# Mutating a nanobody against ubiquitin-like protein 3

The target was ubiquitin-like protein 3: MSSHVPADMINLRLILVSGKTKEFLFSPNDSASDIAKHVYDNWPMDWEEEQVSSPNILRLIYQGRFLHGNVTLGALKLPFGKTTVMHLVARETLPEPNSQGQRNREKTGESNCCVIL

The starting nanobody, numbered sequentially along its chain, was: EVQLVESGGGVVQPGGSLRLSCAASGFTGDILYMYWYRQAAGIERELIASIAIGVPPRYVDSVKGRFTISRDNSENTMYLQMNSLRAEDTGLYYCASAILIEDGDRVHLGYYWGQGTLVTVSS

Predicted starting complex, target first:
Amino acid sequence: MSSHVPADMINLRLILVSGKTKEFLFSPNDSASDIAKHVYDNWPMDWEEEQVSSPNILRLIYQGRFLHGNVTLGALKLPFGKTTVMHLVARETLPEPNSQGQRNREKTGESNCCVIL
Amino acid sequence: EVQLVESGGGVVQPGGSLRLSCAASGFTGDILYMYWYRQAAGIERELIASIAIGVPPRYVDSVKGRFTISRDNSENTMYLQMNSLRAEDTGLYYCASAILIEDGDRVHLGYYWGQGTLVTVSS
């Protein structure tokens, strides 16, 4: 059962790899980078076990694709008043915040070692 | 096809040590989480350790200080160093992983299990 979302806001349900979820309200002007930083800065208490070291490693996945950091919710044409589901994942770092979150990001041996297991 | 393969199980005396390995293969993409579970006879499988990008390793209380989870980022391999083993550590040890699979320009998050490696701490 979902709650009614304000008509001028976009409700995102974010899902962690652990399966935990939390809903956040955003405006159409918020970008993927804004969302990642907001969630990092307002990290839920019940997500303590999943706390990451930096907002820069957080990425959003929507409909099977990573969102580029500068993409706004408005550009995705998400419905107002409805809940949209996205995955929030921590991915081994990109070289810089504006590198578009490429899935095939180069792995370097030392300085930016992929945290693969 | 994604595979997780555990190794390193065996028979050891109380107080001894073993090092388990879990190798992941058969995919293009990133490993996000890796886990060790164990299952003793007649008991539900329990999570005992986990490791993930940007998150400190975590352990269940019964193994803290004795077990160390680690990973080799160059070989998609995770390890569990088990020290000061006790009879109650006997069981089947499973590797599990959350893996972000790349397929063209799309990504898919999948959860995978190994077949397990047996650890016996002899009394």

All structures and binding effects here were computed, not measured.

## 1. D105E

The nanobody's D105, in CDR3, formed a salt bridge with target R65. Lengthening it to glutamate left predicted binding essentially unchanged, so the starting design remained the current lead. The bridge survived a shift in pose, although binder R106 stopped packing against R65. Either acid seemed able to reach that arginine.

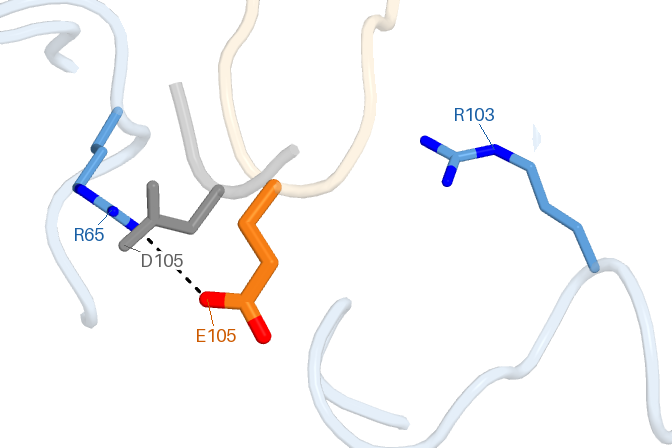
D105E near target R65 and R103, with the old side chain gray, the new one orange and target residues blue. Only one of the repeated predictions is pictured each time, with dashes for its possible hydrogen bonds; the text goes by what most predictions agree on, which may be fewer bonds.

## 2. I53V and E102R

In CDR2, I53 rested against target E92, while E102 in CDR3 formed a salt bridge with target R91. Computed binding went down sharply, and the mutant could not be placed reliably on the target. Facing R91 with another positive charge was a plausible cause, though the shorter valine may have contributed.

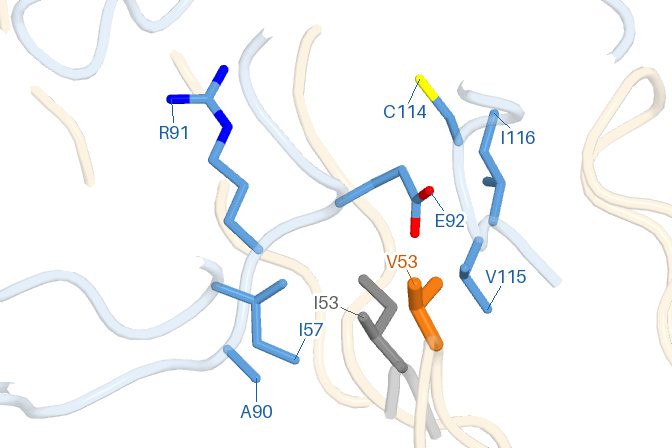
I53V, overlaid on the current lead's pose, near target I57, A90, R91 and E92.

## 3. L32Y and R106D

L32 in CDR1 touched the target's hydrophobic V17 and V89. R106 in CDR3 hydrogen-bonded to the backbone of target Q63 and lay against the like-charged R65. Together, the mutations were predicted to impair binding. No dependable pose emerged. An acid should complement R65, so the bulky tyrosine or the loss of arginine's hydrogen bond may have outweighed any benefit.

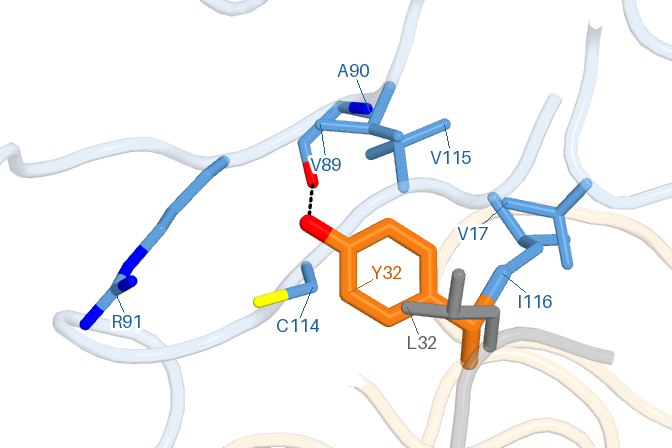
L32Y with target V17, V89, A90 and R91.

## 4. Y33D and G104V

CDR1's Y33 leaned on target V17, whereas CDR3's G104 had no consistent partner. The pair was predicted to be harmless but offered no gain and was not kept. In a shifted pose, D33 still touched V17, suggesting that this contact did not require an aromatic ring.

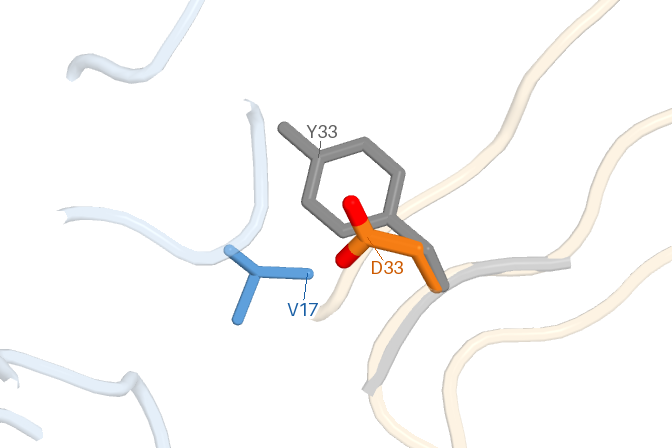
Y33D beside target V17, with the earlier binder overlaid on the new pose.

## 5. R58Y and Y111M

R58 in CDR2 lay against target E49, and Y111 in CDR3 hydrogen-bonded to the backbone of target V17. Predicted binding was greatly reduced, and the binding geometry became uncertain. The mutant gave up both a positive charge beside an acidic loop and a hydrogen-bonding side chain at position 111, either of which could have mattered.

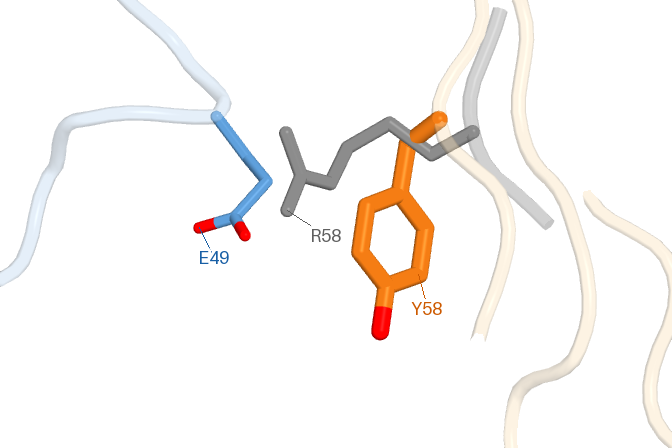
R58Y beside target E49.

## 6. L32F and R106N

This mutant replaced binder L32, which touched target V17 and V89, and binder R106, which contacted target Q63 and R65. It was predicted to destabilize the complex severely, and no reliable arrangement was found. A second aromatic at position 32 hinted that rings fit poorly against the two valines, but both mutants had also lost R106.

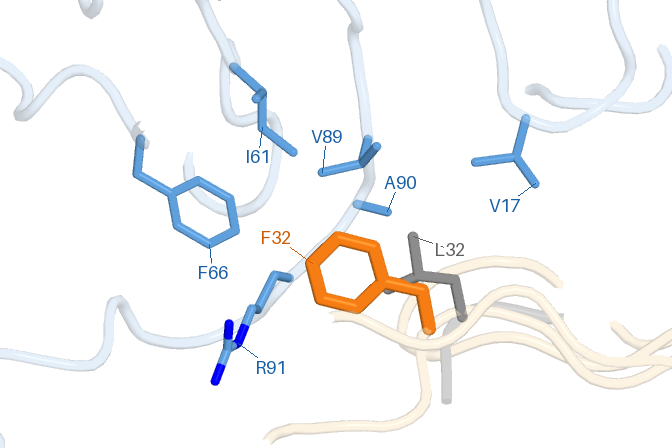
L32F among target V17, I61, F66 and V89.

## 7. L32Y and L109P

The nanobody's L32 and its CDR3 residue L109 both touched target V17, with L32 also reaching V89. Computed binding went down, leaving no trustworthy pose. With binder R106 intact this time, the suspicion about an aromatic at position 32 grew, although proline could independently have distorted the CDR3 backbone.

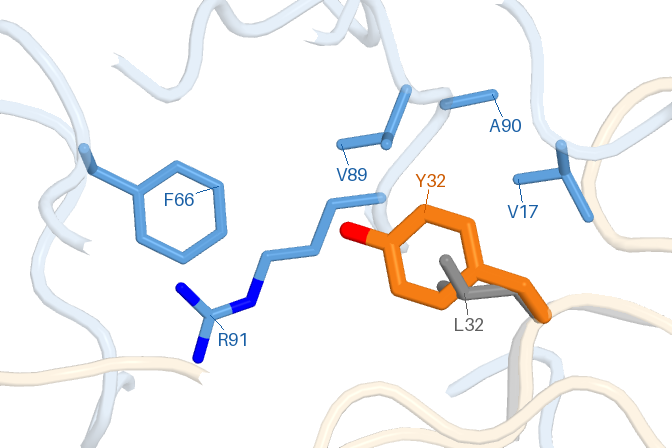
L32Y, overlaid on the current lead's pose, near target V17, F66 and V89.

## 8. M34G and L100Y

M34 in CDR1 made no lasting target contact, while L100 in CDR3 sat against target I61 and F66. These mutations were predicted to be very harmful, and the nanobody's placement was unresolved. Tyrosine may have been too large or polar for that hydrophobic patch, or glycine may have removed internal support for CDR1.

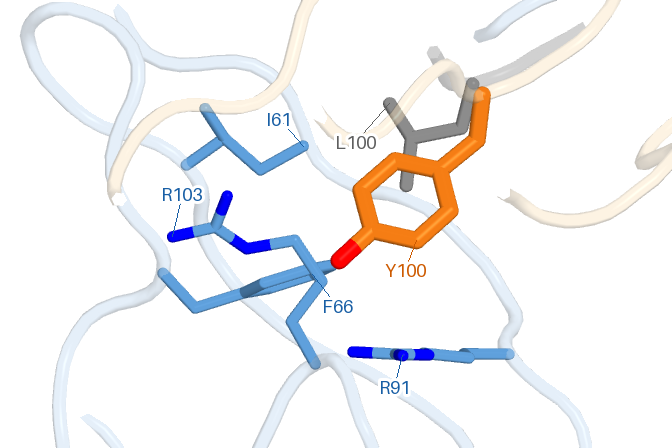
L100Y, overlaid on the current lead's pose, near target I61, F66 and R91.

## 9. L109I

Binder L109, which touched target V17, became its isomer isoleucine. Predicted binding improved, and this mutant became the current lead.

I109 packed against target H87 instead. As the pose shifted, binder L100 lost its packing with target I61, and binder R106 with target R65. Isoleucine branches closer to the backbone than leucine, and that shape may have suited the strand carrying H87 while keeping the position hydrophobic.

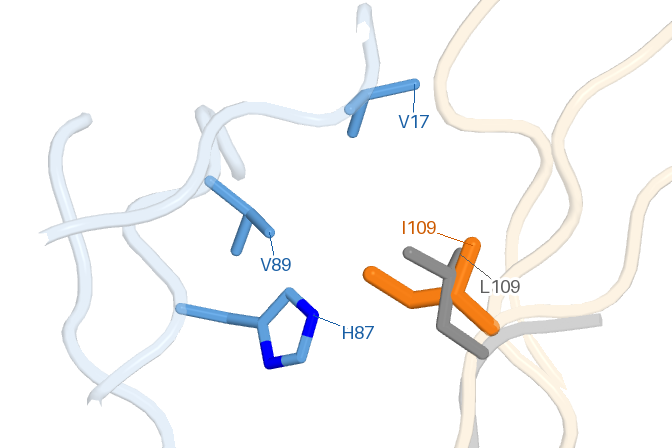
L109I with target V17, H87 and V89.

## 10. E102W and V107S

Binder E102 paired with target R91. Binder V107 nestled against target I61 and F66 and made a backbone-to-backbone hydrogen bond with G64. Replacing both was predicted to impair binding greatly, and no convincing pose remained. Removing a salt bridge and a hydrophobic contact at once was the likely problem, though their shares could not be separated.

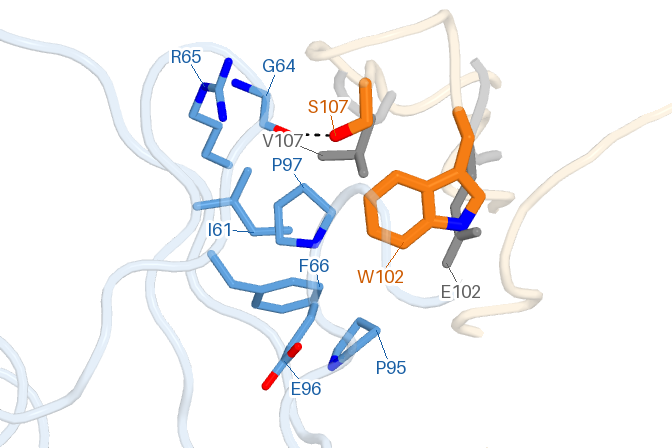
V107S and E102W with target I61, G64, R65, F66 and P95 to P97.

## 11. A98K

A98 in CDR3 only grazed target V17. With lysine in its place, computed binding fell steeply.

K98 packed against V17 and hydrogen-bonded to its backbone, but the pose moved. Binder Y111 lost its own bond to that backbone, binder I109 left target H87, and binder R58 lost a bond to the backbone of target E48. The long side chain apparently gained its contacts at the expense of more useful ones.

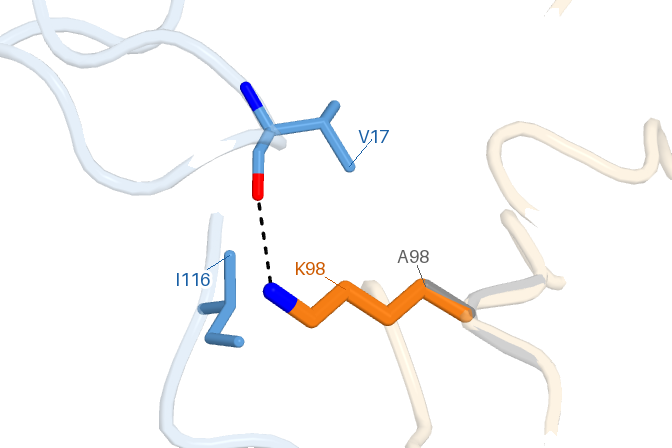
A98K near target V17 and I116, with the earlier binder overlaid on the new pose.

## 12. I53T and I101L

Binder I53 touched target E92, while I101 in CDR3 had no regular partner. The combination was predicted to stabilize the complex, and both mutations joined L109I in the current lead.

T53 still touched E92, L101 made no steady contact, and binder V55 stopped packing against target E50 as the pose adjusted. A small polar threonine may suit a charged neighbor better than isoleucine does, but an indirect effect of L101 was also possible.

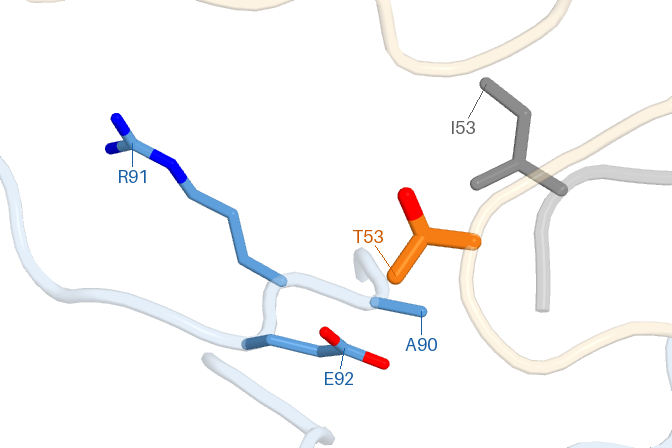
I53T with target A90, R91 and E92.

## 13. D103E

D103 in CDR3 had no persistent contact with the target. Predicted binding was about the same with glutamate, which was not carried forward. The pose shifted, but E103 found no stable partner either, consistent with a conservative swap outside the main interface.

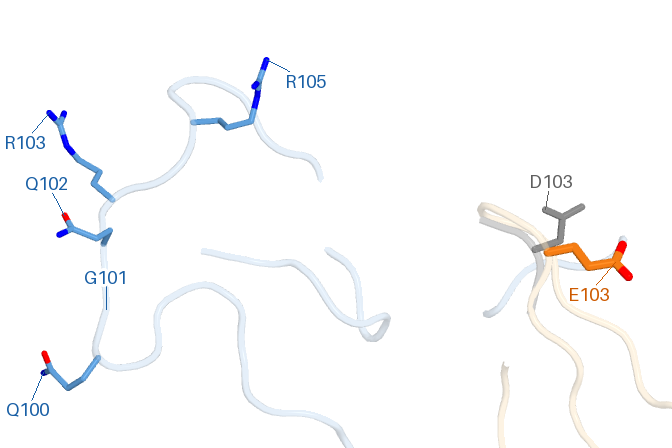
D103E with target Q100 to R103 and R105.

## 14. V55N and G104Y

V55 in CDR2 brushed the target loop from E49 to V52, and binder G104 had no steady contact. This pair was predicted to be strongly harmful. In the altered pose, N55 only skimmed target E50 and Q51, and Y104 gained no partner. The contacts did not explain so large a drop.

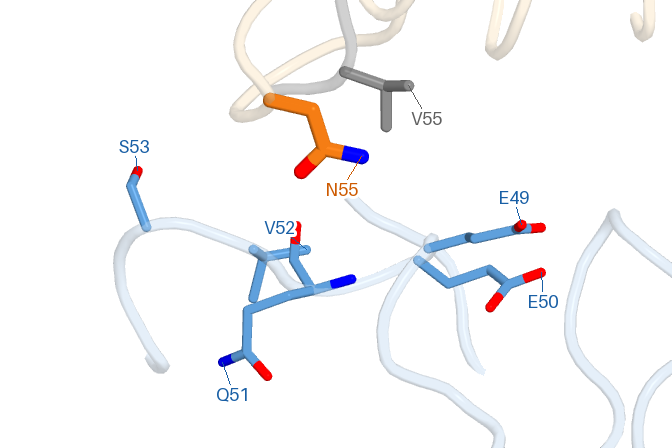
V55N along target E49 to S53.

## 15. D30R and G104Q

D30 in CDR1 lay against target R91 and formed a salt bridge with it, while binder G104 was unengaged. Computed binding dropped far below that of the current lead. The pose changed, and R30 still pressed against R91, now bringing two positive charges together. Repulsion was the likeliest explanation, although glutamine's effect was not isolated.

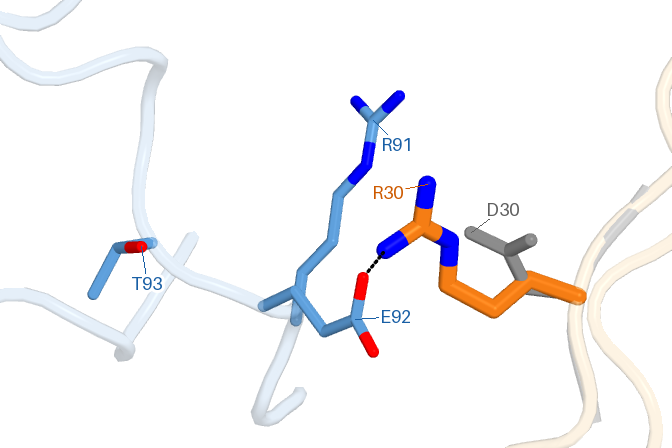
D30R with target R91, E92 and T93.

## 16. V55R and G110N

Binder V55 lightly touched the target's E49 to V52 loop, and G110 in CDR3 made no sustained contact. The mutations were predicted to destabilize the complex substantially.

Yet in the shifted pose, R55 packed against target E50 and hydrogen-bonded to the E49 backbone, and binder G54 gained a backbone hydrogen bond to target S53. These gains did not account for the result. Strain from accommodating arginine, or from losing a flexible glycine, might have been responsible.

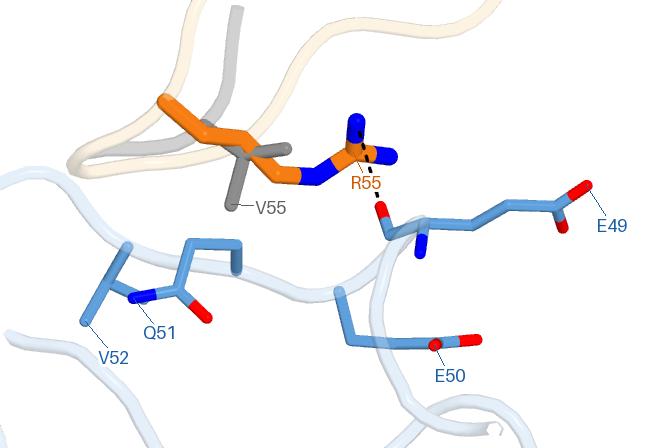
V55R along target E49 to V52.

## 17. P56R and H108S

P56 in CDR2 made glancing contact with target Q51, and H108 in CDR3 had no consistent partner. The pair was predicted to improve binding, and both mutations entered the current lead.

Neither new residue held a steady target contact. Instead, the pose shifted so that binder V55 packed against target E50 and binder D105 against target R65, while binder R106 lost its hydrogen bond to target Q63. One or both mutations probably acted indirectly, by changing how the loops settled.

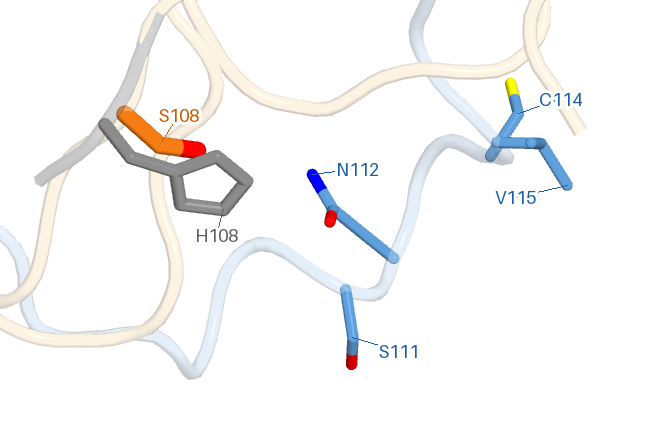
H108S with target S111, N112, C114 and V115.

## 18. G26W and V55Y

G26 in CDR1 had no lasting target contact, while binder V55 now rested on target E50. Predicted binding was heavily reduced.

Y55 spread across target E49, E50 and Q51 and hydrogen-bonded to the E50 backbone, while W26 stayed unengaged. As the pose moved, binder V107 gained packing with target G64, but binder R58 lost its bond to the backbone of target E48. Every replacement of V55 had accompanied a large drop, suggesting that valine fitted best, though none was tested alone.

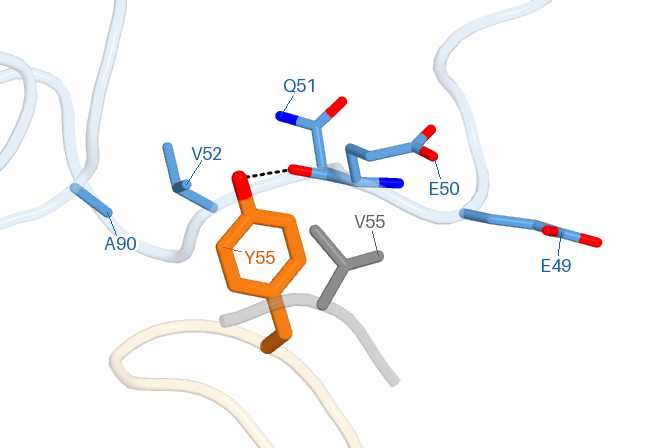
V55Y with target E49 to V52 and A90.

## 19. V107L and I109K

Binder V107 contacted target I61, R65 and F66 and shared a backbone hydrogen bond with G64, while binder I109 touched target H87. Computed binding plunged, and no pose could be assigned with confidence. Leucine may have crowded a site that suited valine, or lysine may have brought a charge where hydrophobic packing was preferred.

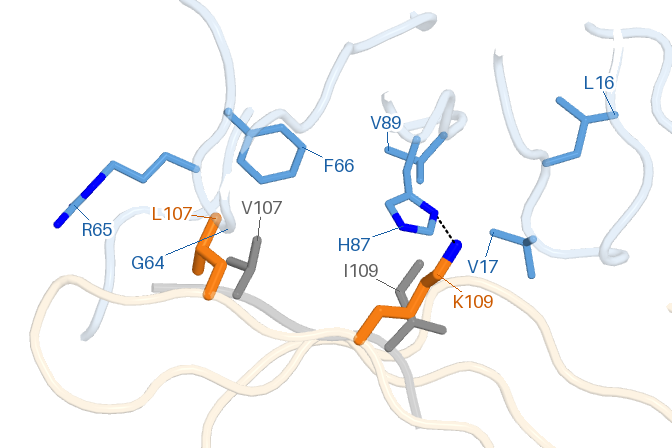
V107L and I109K with target V17, G64, R65, F66, H87 and V89.

## The final design and what the target favored

The best design was the mutant from trial 17, carrying I53T, P56R, I101L, H108S and L109I. Its predicted binding was greatly improved over the start, and its interface was modelled with confidence.

Its sequence was: EVQLVESGGGVVQPGGSLRLSCAASGFTGDILYMYWYRQAAGIERELIASIATGVRPRYVDSVKGRFTISRDNSENTMYLQMNSLRAEDTGLYYCASAILLEDGDRVSIGYYWGQGTLVTVSS

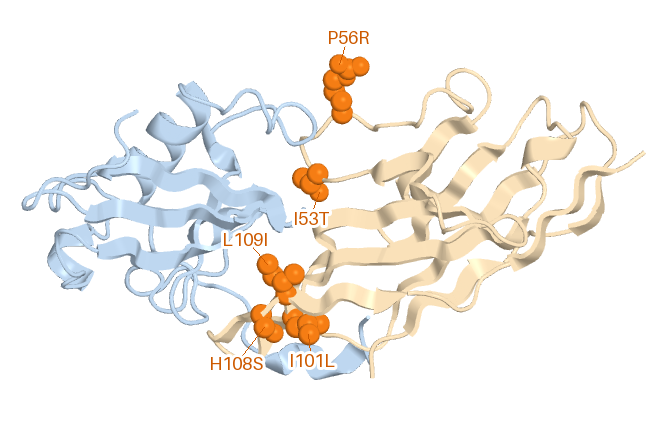
The final complex, with the target pale blue, the binder pale orange and side chains that differ from the start as orange spheres.

The predictions favored aliphatic side chains against the target's strands and neighboring loops: binder L32 on target V17 and V89, L100 on F66 and R91, V107 on I61 and F66, and I109 on H87. Isoleucine at 109 was the only gain traced to a single mutation.

Around that patch, they favored complementary charges. Binder D30 and E102 paired with target R91, either acid at binder position 105 paired with target R65, and binder R58 met target E48 and E49. Binder G54, V107 and Y111 hydrogen-bonded to the target backbone at S53, G64 and V17, respectively. The binder's compact T53 and V55 appeared to suit target E92 and E50.

The predictions argued against a positive charge facing target R91, aromatics at binder positions 32 and 100, lysine at 98, proline or lysine at 109, and replacing V55 or V107. Except for A98K, these warnings came from paired mutations and remain inferences. Overall, the modelled target favored compact hydrophobic packing and intact salt bridges over larger side chains that added contacts of their own.